Designing a helical minibinder for an aldehyde-activating protein

The site on this aldehyde-activating protein from Alphaproteobacteria poses a problem of mixed chemistry. Aromatic and other nonpolar side chains lie among charged groups on its strands and loops, so a binder must cover oily surface without stranding a charge away from water. All structures here are computed, and so is every verdict on whether a mutation helps, harms or leaves binding alone.

Target sequence: MIDVLKGGCQCGTVRFEVSEPATDLYHCHCSMCRKVHGTVFATYAVCPRSGMRFIQGEDNLSAFKSSPDVTRRFCKTCGCQIAIDVAYQPDDIWFMPGILDDADHPGADQTERHIFVADKLPWLHLDEVLPRTDQA

Starting binder: GLTPLAREILATLQDLYDNVEDLPEAAATVRAIGRKFEAQKERFNDESLSEVLYLAYRLLKKVRSKFGGEGLALVHVIDDVAFPIAYHREAKHQ

Folding the sequences together gives this model.
């Protein structure tokens, strides 16, 4: 059982709750993820769509359809990436757990790994604690 | 329409979805799908990629539900095969 977690964008306009534990947690090094987030890798948590509820500012979300199957929603005021919808997994929702309050953990510790490390920036140092996959 | 290779892969995934019992054998089958995809990935169209991804993730969820912790290794194998397919789908639209 997980306590309800809360999160939101930098400017405070968009607020949400997560009431179900994540089913997957991973760090993606592919270049598309790096560019869309402006980071050296992107961290995602996946939970059942029914587990995520917007409590404030959902109408302030804008969308970037990065492919026919992937829509990335962000706060149109501050640019914070909030949620990702993936058409071939309609019952799930992606969020970036770095925007949860109070350093809360989304769940799914046992799944945490680095993926697409073939695209890892060569100057980025990572320890060897987590599993890695090159092309997945 | 679906490409011939996609139809073959979908039939294999559907058989696994309907009949999965032997987890190591299923993992080997899923890995073989991954190799077939990587060898011929430029031959897949958008519809084929989406259909393969949909069924692969339905299989993943069935394995998680049916086998719990014993199925986790197969869940990871399915993810390892599906992520490159999803990447290819996304990259085609950059």
């Amino acid at each position: 059982m997980i306590d309800v977690l809360k999160g939101g964008c930098q400017c405070g306009t968009v607020r949400f709750e997560v009431s179900e534990p994540a089913t997957d947690l991973y760090h993606c090094h592919c270049s598309m993820c790096r560019k869309v987030h402006g980071t050296v890798f992107a961290t995602y948590a996946v939970c059942p769509r029914s587990g995520m509820r917007f409590i404030q500012g959902e109408d302030n979300l804008s969308a970037f359809k990065s492919s026919p199957d992937v829509t990335r929603r962000f706060c149109k005021t501050c640019g914070c990436q909030i949620a990702i919808d993936v058409a071939y997994q309609p019952d799930d929702i992606w969020f970036m757990p770095g925007i949860l309050d109070d350093a809360d953990h989304p769940g799914a510790d046992q799944t945490e790994r680095h993926i697409f490390v073939a695209d890892k920036l060569p100057w980025l140092h990572l320890d060897e604690v987590l599993p890695r996959t090159d092309q997945a | 329409g679906l490409t011939p290779l996609a139809r073959e892969i979908l039939a294999t995934l559907q058989d696994l979805y309907d009949n999965v019992e032997d987890l190591p054998e299923a993992a080997a089958t899923v890995r073989a799908i991954g190799r077939k995809f990587e060898a011929q990935k430029e031959r897949f169209n958008d519809e084929s990629l989406s259909e393969v991804l949909y069924l692969a993730y339905r299989l993943l969820k069935k394995v998680r539900s049916k086998f719990g912790g014993e199925g986790l290794a197969l869940v990871h194998v399915i993810d390892d095969v599906a992520f490159p397919i999803a990447y290819h789908r996304e990259a085609k639209h950059q």

The binder meets the target with helices 3 and 4. Each step mutates the parent, meaning the best binder so far.

The first step, A to R at position 82, improves predicted binding. The alanine on helix 4 has no steady contact, whereas the longer arginine hydrogen-bonds to target Q89. Binder Y57 also shifts from target Y88 toward P90 and D92, and binder K61 trades target D92 for D91, so the benefit may extend beyond the new bond. This design becomes the parent.

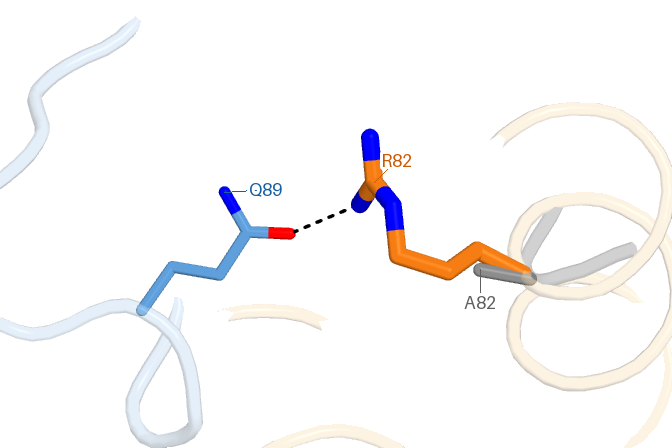
A to R at position 82 beside target Q89, with the old side chain gray, the new one orange and target residues blue. Each close-up shows one of several predicted models, with close polar atoms joined by dashes; the discussion ignores those that don't recur across predictions.

With Y to Q at position 57 and F to K at position 83, predicted affinity falls sharply. In the parent, Y57 lies against the target's Q89–D92 loop and hydrogen-bonds to its backbone at D91, while binder F83 rests on target Y26, I115, F116 and A136. The variant cannot be placed reliably, and losing either ring could be responsible.

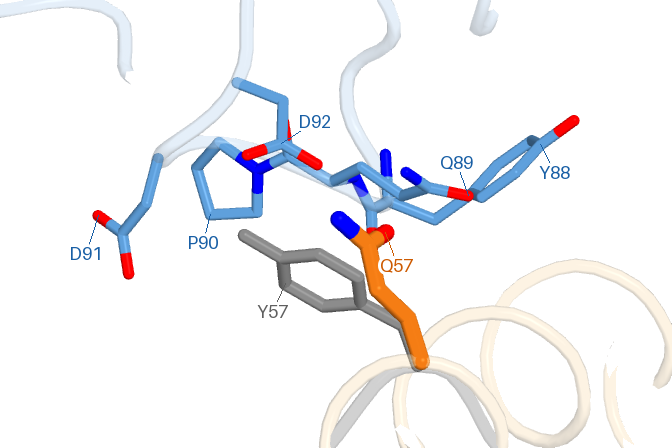
Y to Q at position 57, overlaid on the parent's pose, with target Y88 through D92.

Y to L at position 57 alone is expected to give a much weaker binder. Again no trustworthy complex emerges. Leucine has neither tyrosine's flat ring nor its hydroxyl, which suggests that this polar target loop needs more than a hydrophobic neighbor.

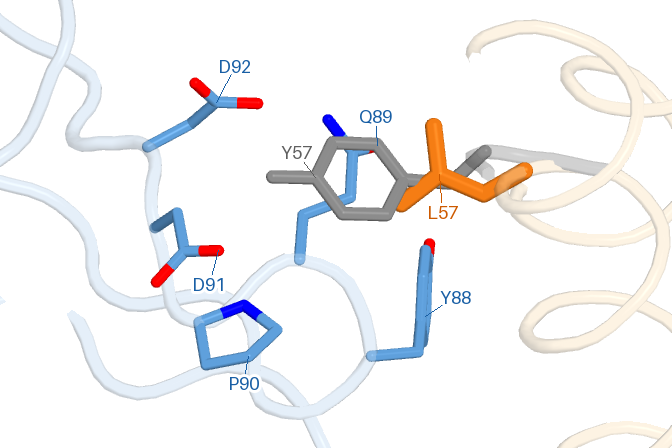
Y to L at position 57 with target Y88 through D92.

Combining L to Y at position 53 with K to L at position 61 greatly reduces predicted binding. The parent's L53 touches target Y88, and its K61 pairs with target D91. The variant's pose is too uncertain to read, but crowding and the loss of a charge pair are both plausible causes.

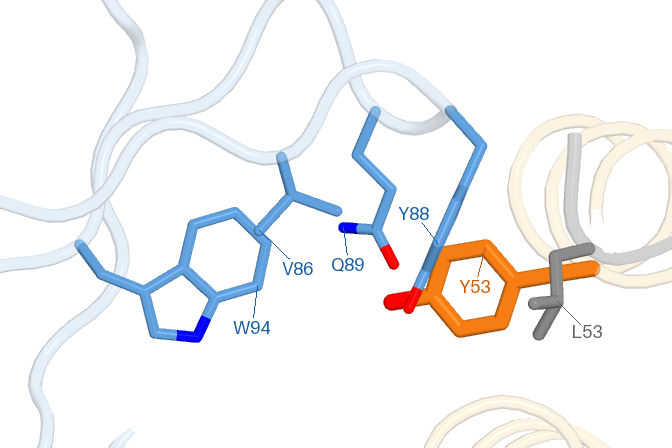
L to Y at position 53, overlaid on the parent's pose, with target V86, Y88, Q89 and W94.

Predicted affinity falls with S to T at position 50 and L to G at position 53. Threonine keeps serine's hydrogen bond to target D69 and adds contact with target Y88, but glycine hardly reaches the Y88 ring that leucine covered. Binder Y54 and Y57 also leave target P90. Glycine's lack of a side chain and its helix-loosening tendency make it the likelier cause, though neither mutation is tested alone.

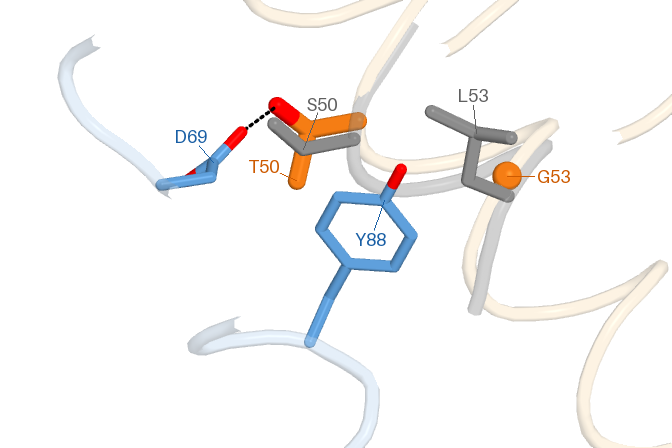
S to T at position 50 and L to G at position 53 with target D69 and Y88.

R to F at position 64 together with A to I at position 86 yields a far weaker predicted binder. The parent's R64 only grazes target T23 and D24, as its A86 does target Y88. Such light contacts do little to explain the drop, and the variant has no dependable pose.

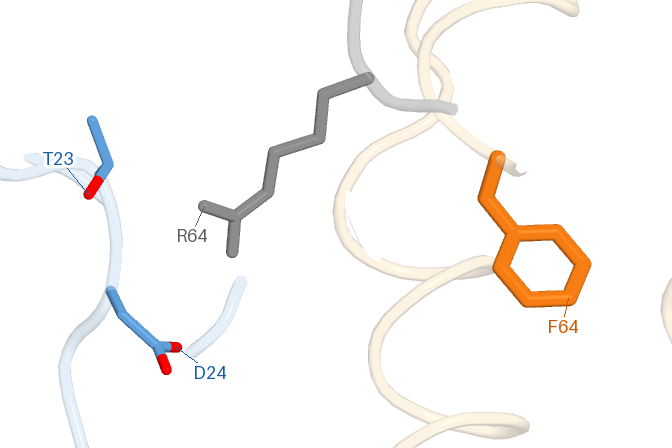
R to F at position 64, overlaid on the parent's pose, with target T23 and D24.

On changing L to K at position 60, predicted affinity rises. The leucine on helix 3 has no lasting contact, but lysine forms a salt bridge with target D24 and a hydrogen bond with target Y26. Binder R64, D79 and D80 also gain polar contacts with target D24, Y26 and R113, respectively. The positive charge probably eases repulsion between binder D79 and target D24. K60 is carried forward.

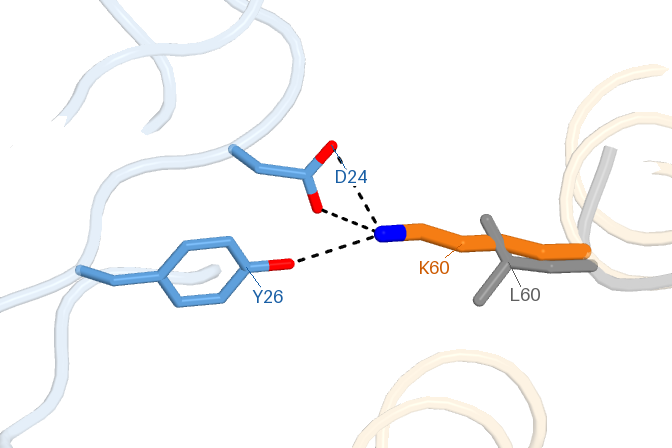
L to K at position 60 with target D24 and Y26.

Predicted binding is reduced by S to R at position 50 plus E to Y at position 90. Arginine only brushes target D69, to which serine was hydrogen-bonded. Tyrosine gives up glutamate's hydrogen bonds to target S66 and S67 and its contact with V70, and scarcely meets target M32. Binder F83, P84 and Y87 lose some packing too, suggesting that the bulkier pair fits poorly.

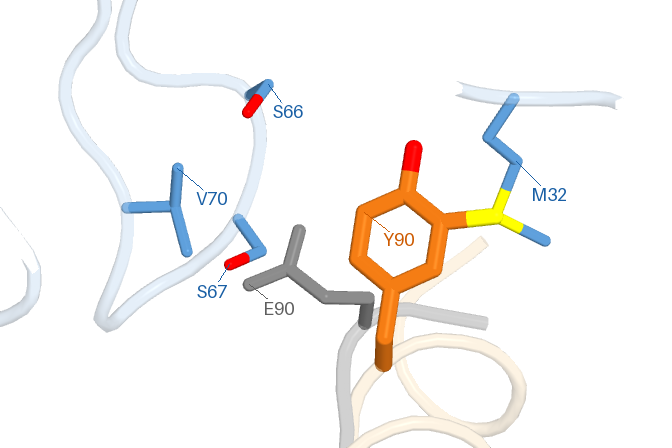
E to Y at position 90 with target M32, S66, S67 and V70.

A to R at position 28 leaves predicted binding essentially unchanged. Neither side chain engages the target from this spot on helix 2, and the parent stays.

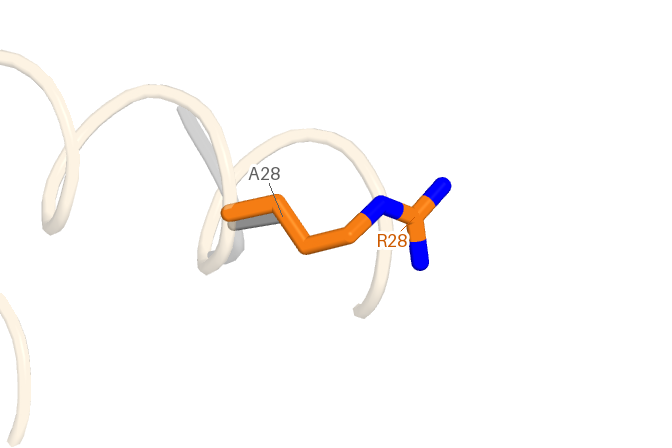
A to R at position 28, with no target residue close enough to draw.

Predicted affinity holds steady with R to E at position 31. This helix 2 position makes no steady contact with either charge. Binder D80 gains a hydrogen bond to target T133 without evident benefit, and the mutation is dropped.

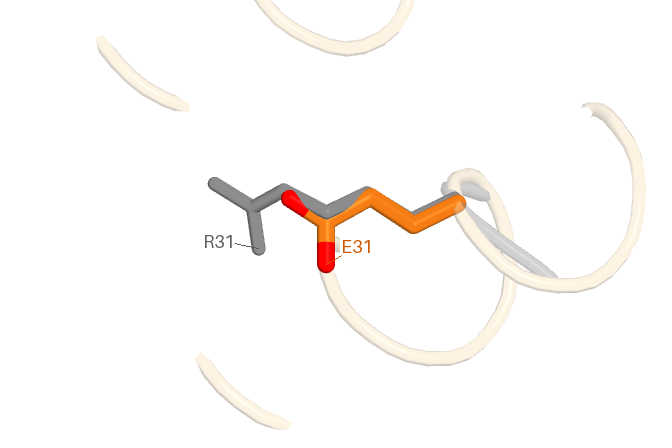
R to E at position 31, with no target residue near enough to show.

Changing Y to F at both positions 54 and 57 is expected to make a much weaker binder. F54 still rests on target Y88 and P90. F57 keeps target Q89 and D92 but loses P90 and the backbone hydrogen bond at D91, while binder K60 and D79 lose their bonds to target Y26. The contacts point toward the missing hydroxyl at position 57.

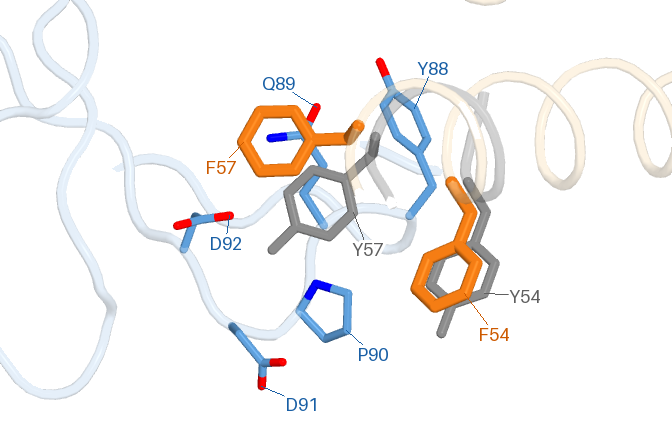
Y to F at positions 54 and 57 with target Y88 through D92.

A to I at position 86, now alone, makes little difference to predicted binding and is not kept. Isoleucine packs against target Y88, which alanine only skims. This tolerance suggests that replacing binder R64 caused the earlier drop, although the parent has since changed.

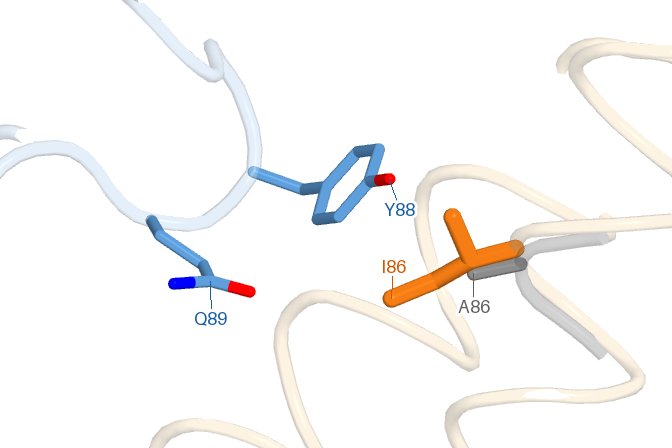
A to I at position 86 with target Y88 and Q89.

For Y to F at position 54 by itself, predicted binding is unchanged, and the parent stands. Both rings cover target Y88 and P90. This hydroxyl appears dispensable, strengthening the case that the one on binder Y57 matters.

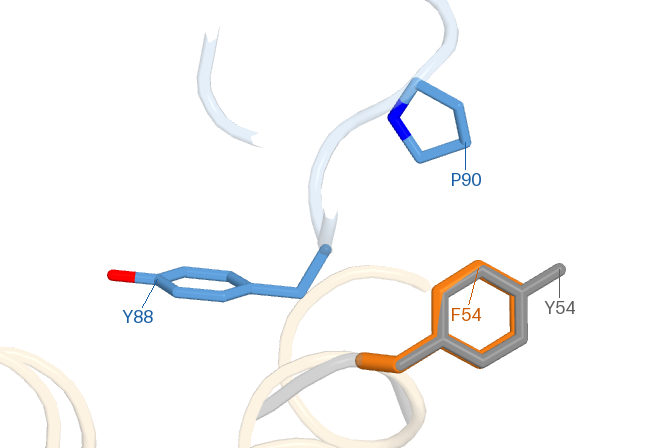
Y to F at position 54 with target Y88 and P90.

L to F at position 72 is expected to bind about as well as the parent, which is retained. Both side chains lean on target Q110 from helix 4, and the ring finds no new partner.

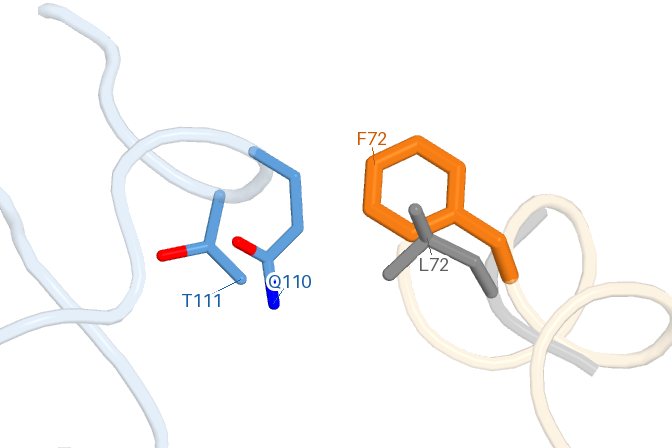
L to F at position 72 with target Q110 and T111.

Y to L at position 54 with R to F at position 89 is expected to give a stronger binder. Leucine preserves the packing on target Y88 and P90. Phenylalanine sacrifices arginine's salt bridge to target D69 but lies against target P68, D69 and Y88, and binder Y57 gains a hydrogen bond to target D92. Fuller burial of target Y88 may outweigh the lost charge pair, though the two mutations cannot be credited separately. Both enter the parent.

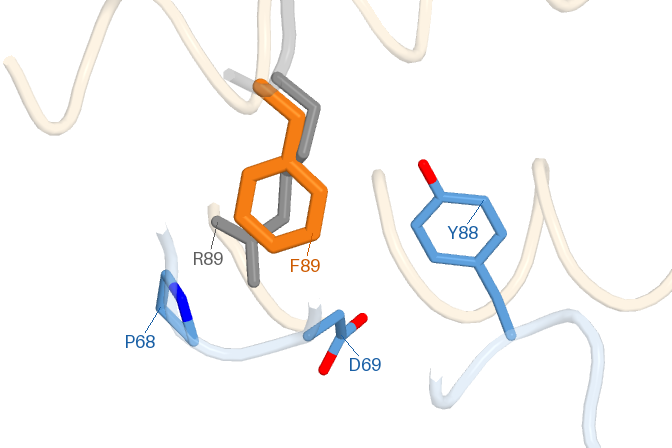
R to F at position 89 with target P68, D69 and Y88.

Predicted affinity falls steeply with L to M at position 53 and L to I at position 54. Both still touch target Y88, but isoleucine loses target P90. Binder Y57 loses P90 as well, along with its bond to the target backbone at D91, and binder K60 lets go of target Y26. Side-chain shape seems to matter here, perhaps because it sets how helix 3 sits.

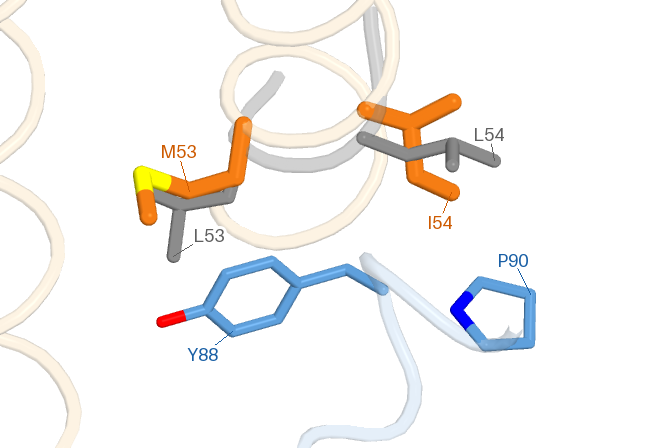
L to M at position 53 and L to I at position 54 with target Y88 and P90.

The best design combines L54, K60, R82 and F89. It has a confidently modelled interface and is expected to be a far stronger binder than the start.

Final binder: GLTPLAREILATLQDLYDNVEDLPEAAATVRAIGRKFEAQKERFNDESLSEVLLLAYRLKKKVRSKFGGEGLALVHVIDDVRFPIAYHFEAKHQ

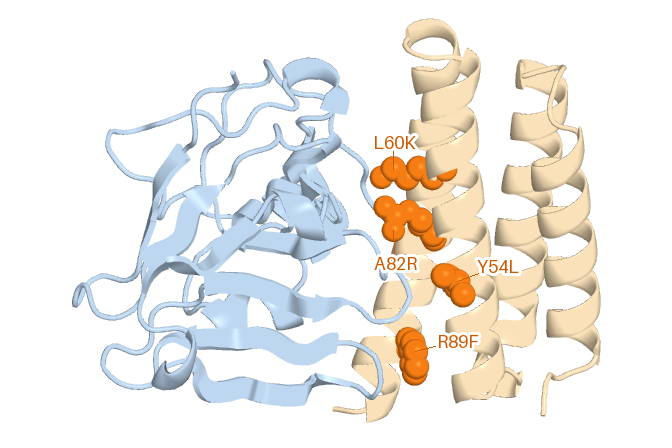
The final complex, with the target pale blue, the binder pale orange and side chains that differ from the start as orange spheres.

The predictions favor nonpolar cover for target Y88 and its neighboring prolines, supplied by binder L53, L54 and F89. They favor tyrosine at position 57, whose ring and hydroxyl both seem to serve the target's Q89–D92 loop. Positive side chains at 60, 61 and 64 meet target D24 and D91. Arginine at 82 is also favored, although its bond to target Q89 is not a steady feature of the final model.

Binder F83 and Y87 cover the hydrophobic patch around target F116, while S50 and E90 hydrogen-bond to target D69, S66 and S67, though none is tested alone. The predictions argue against replacing Y57, and against the paired mutations that reshape L53, remove the ring at 83 or the charge at 61 or 64, or enlarge positions 50 and 90. The mutations tried on helix 2, and extra bulk at 72 or 86, bring no predicted gain.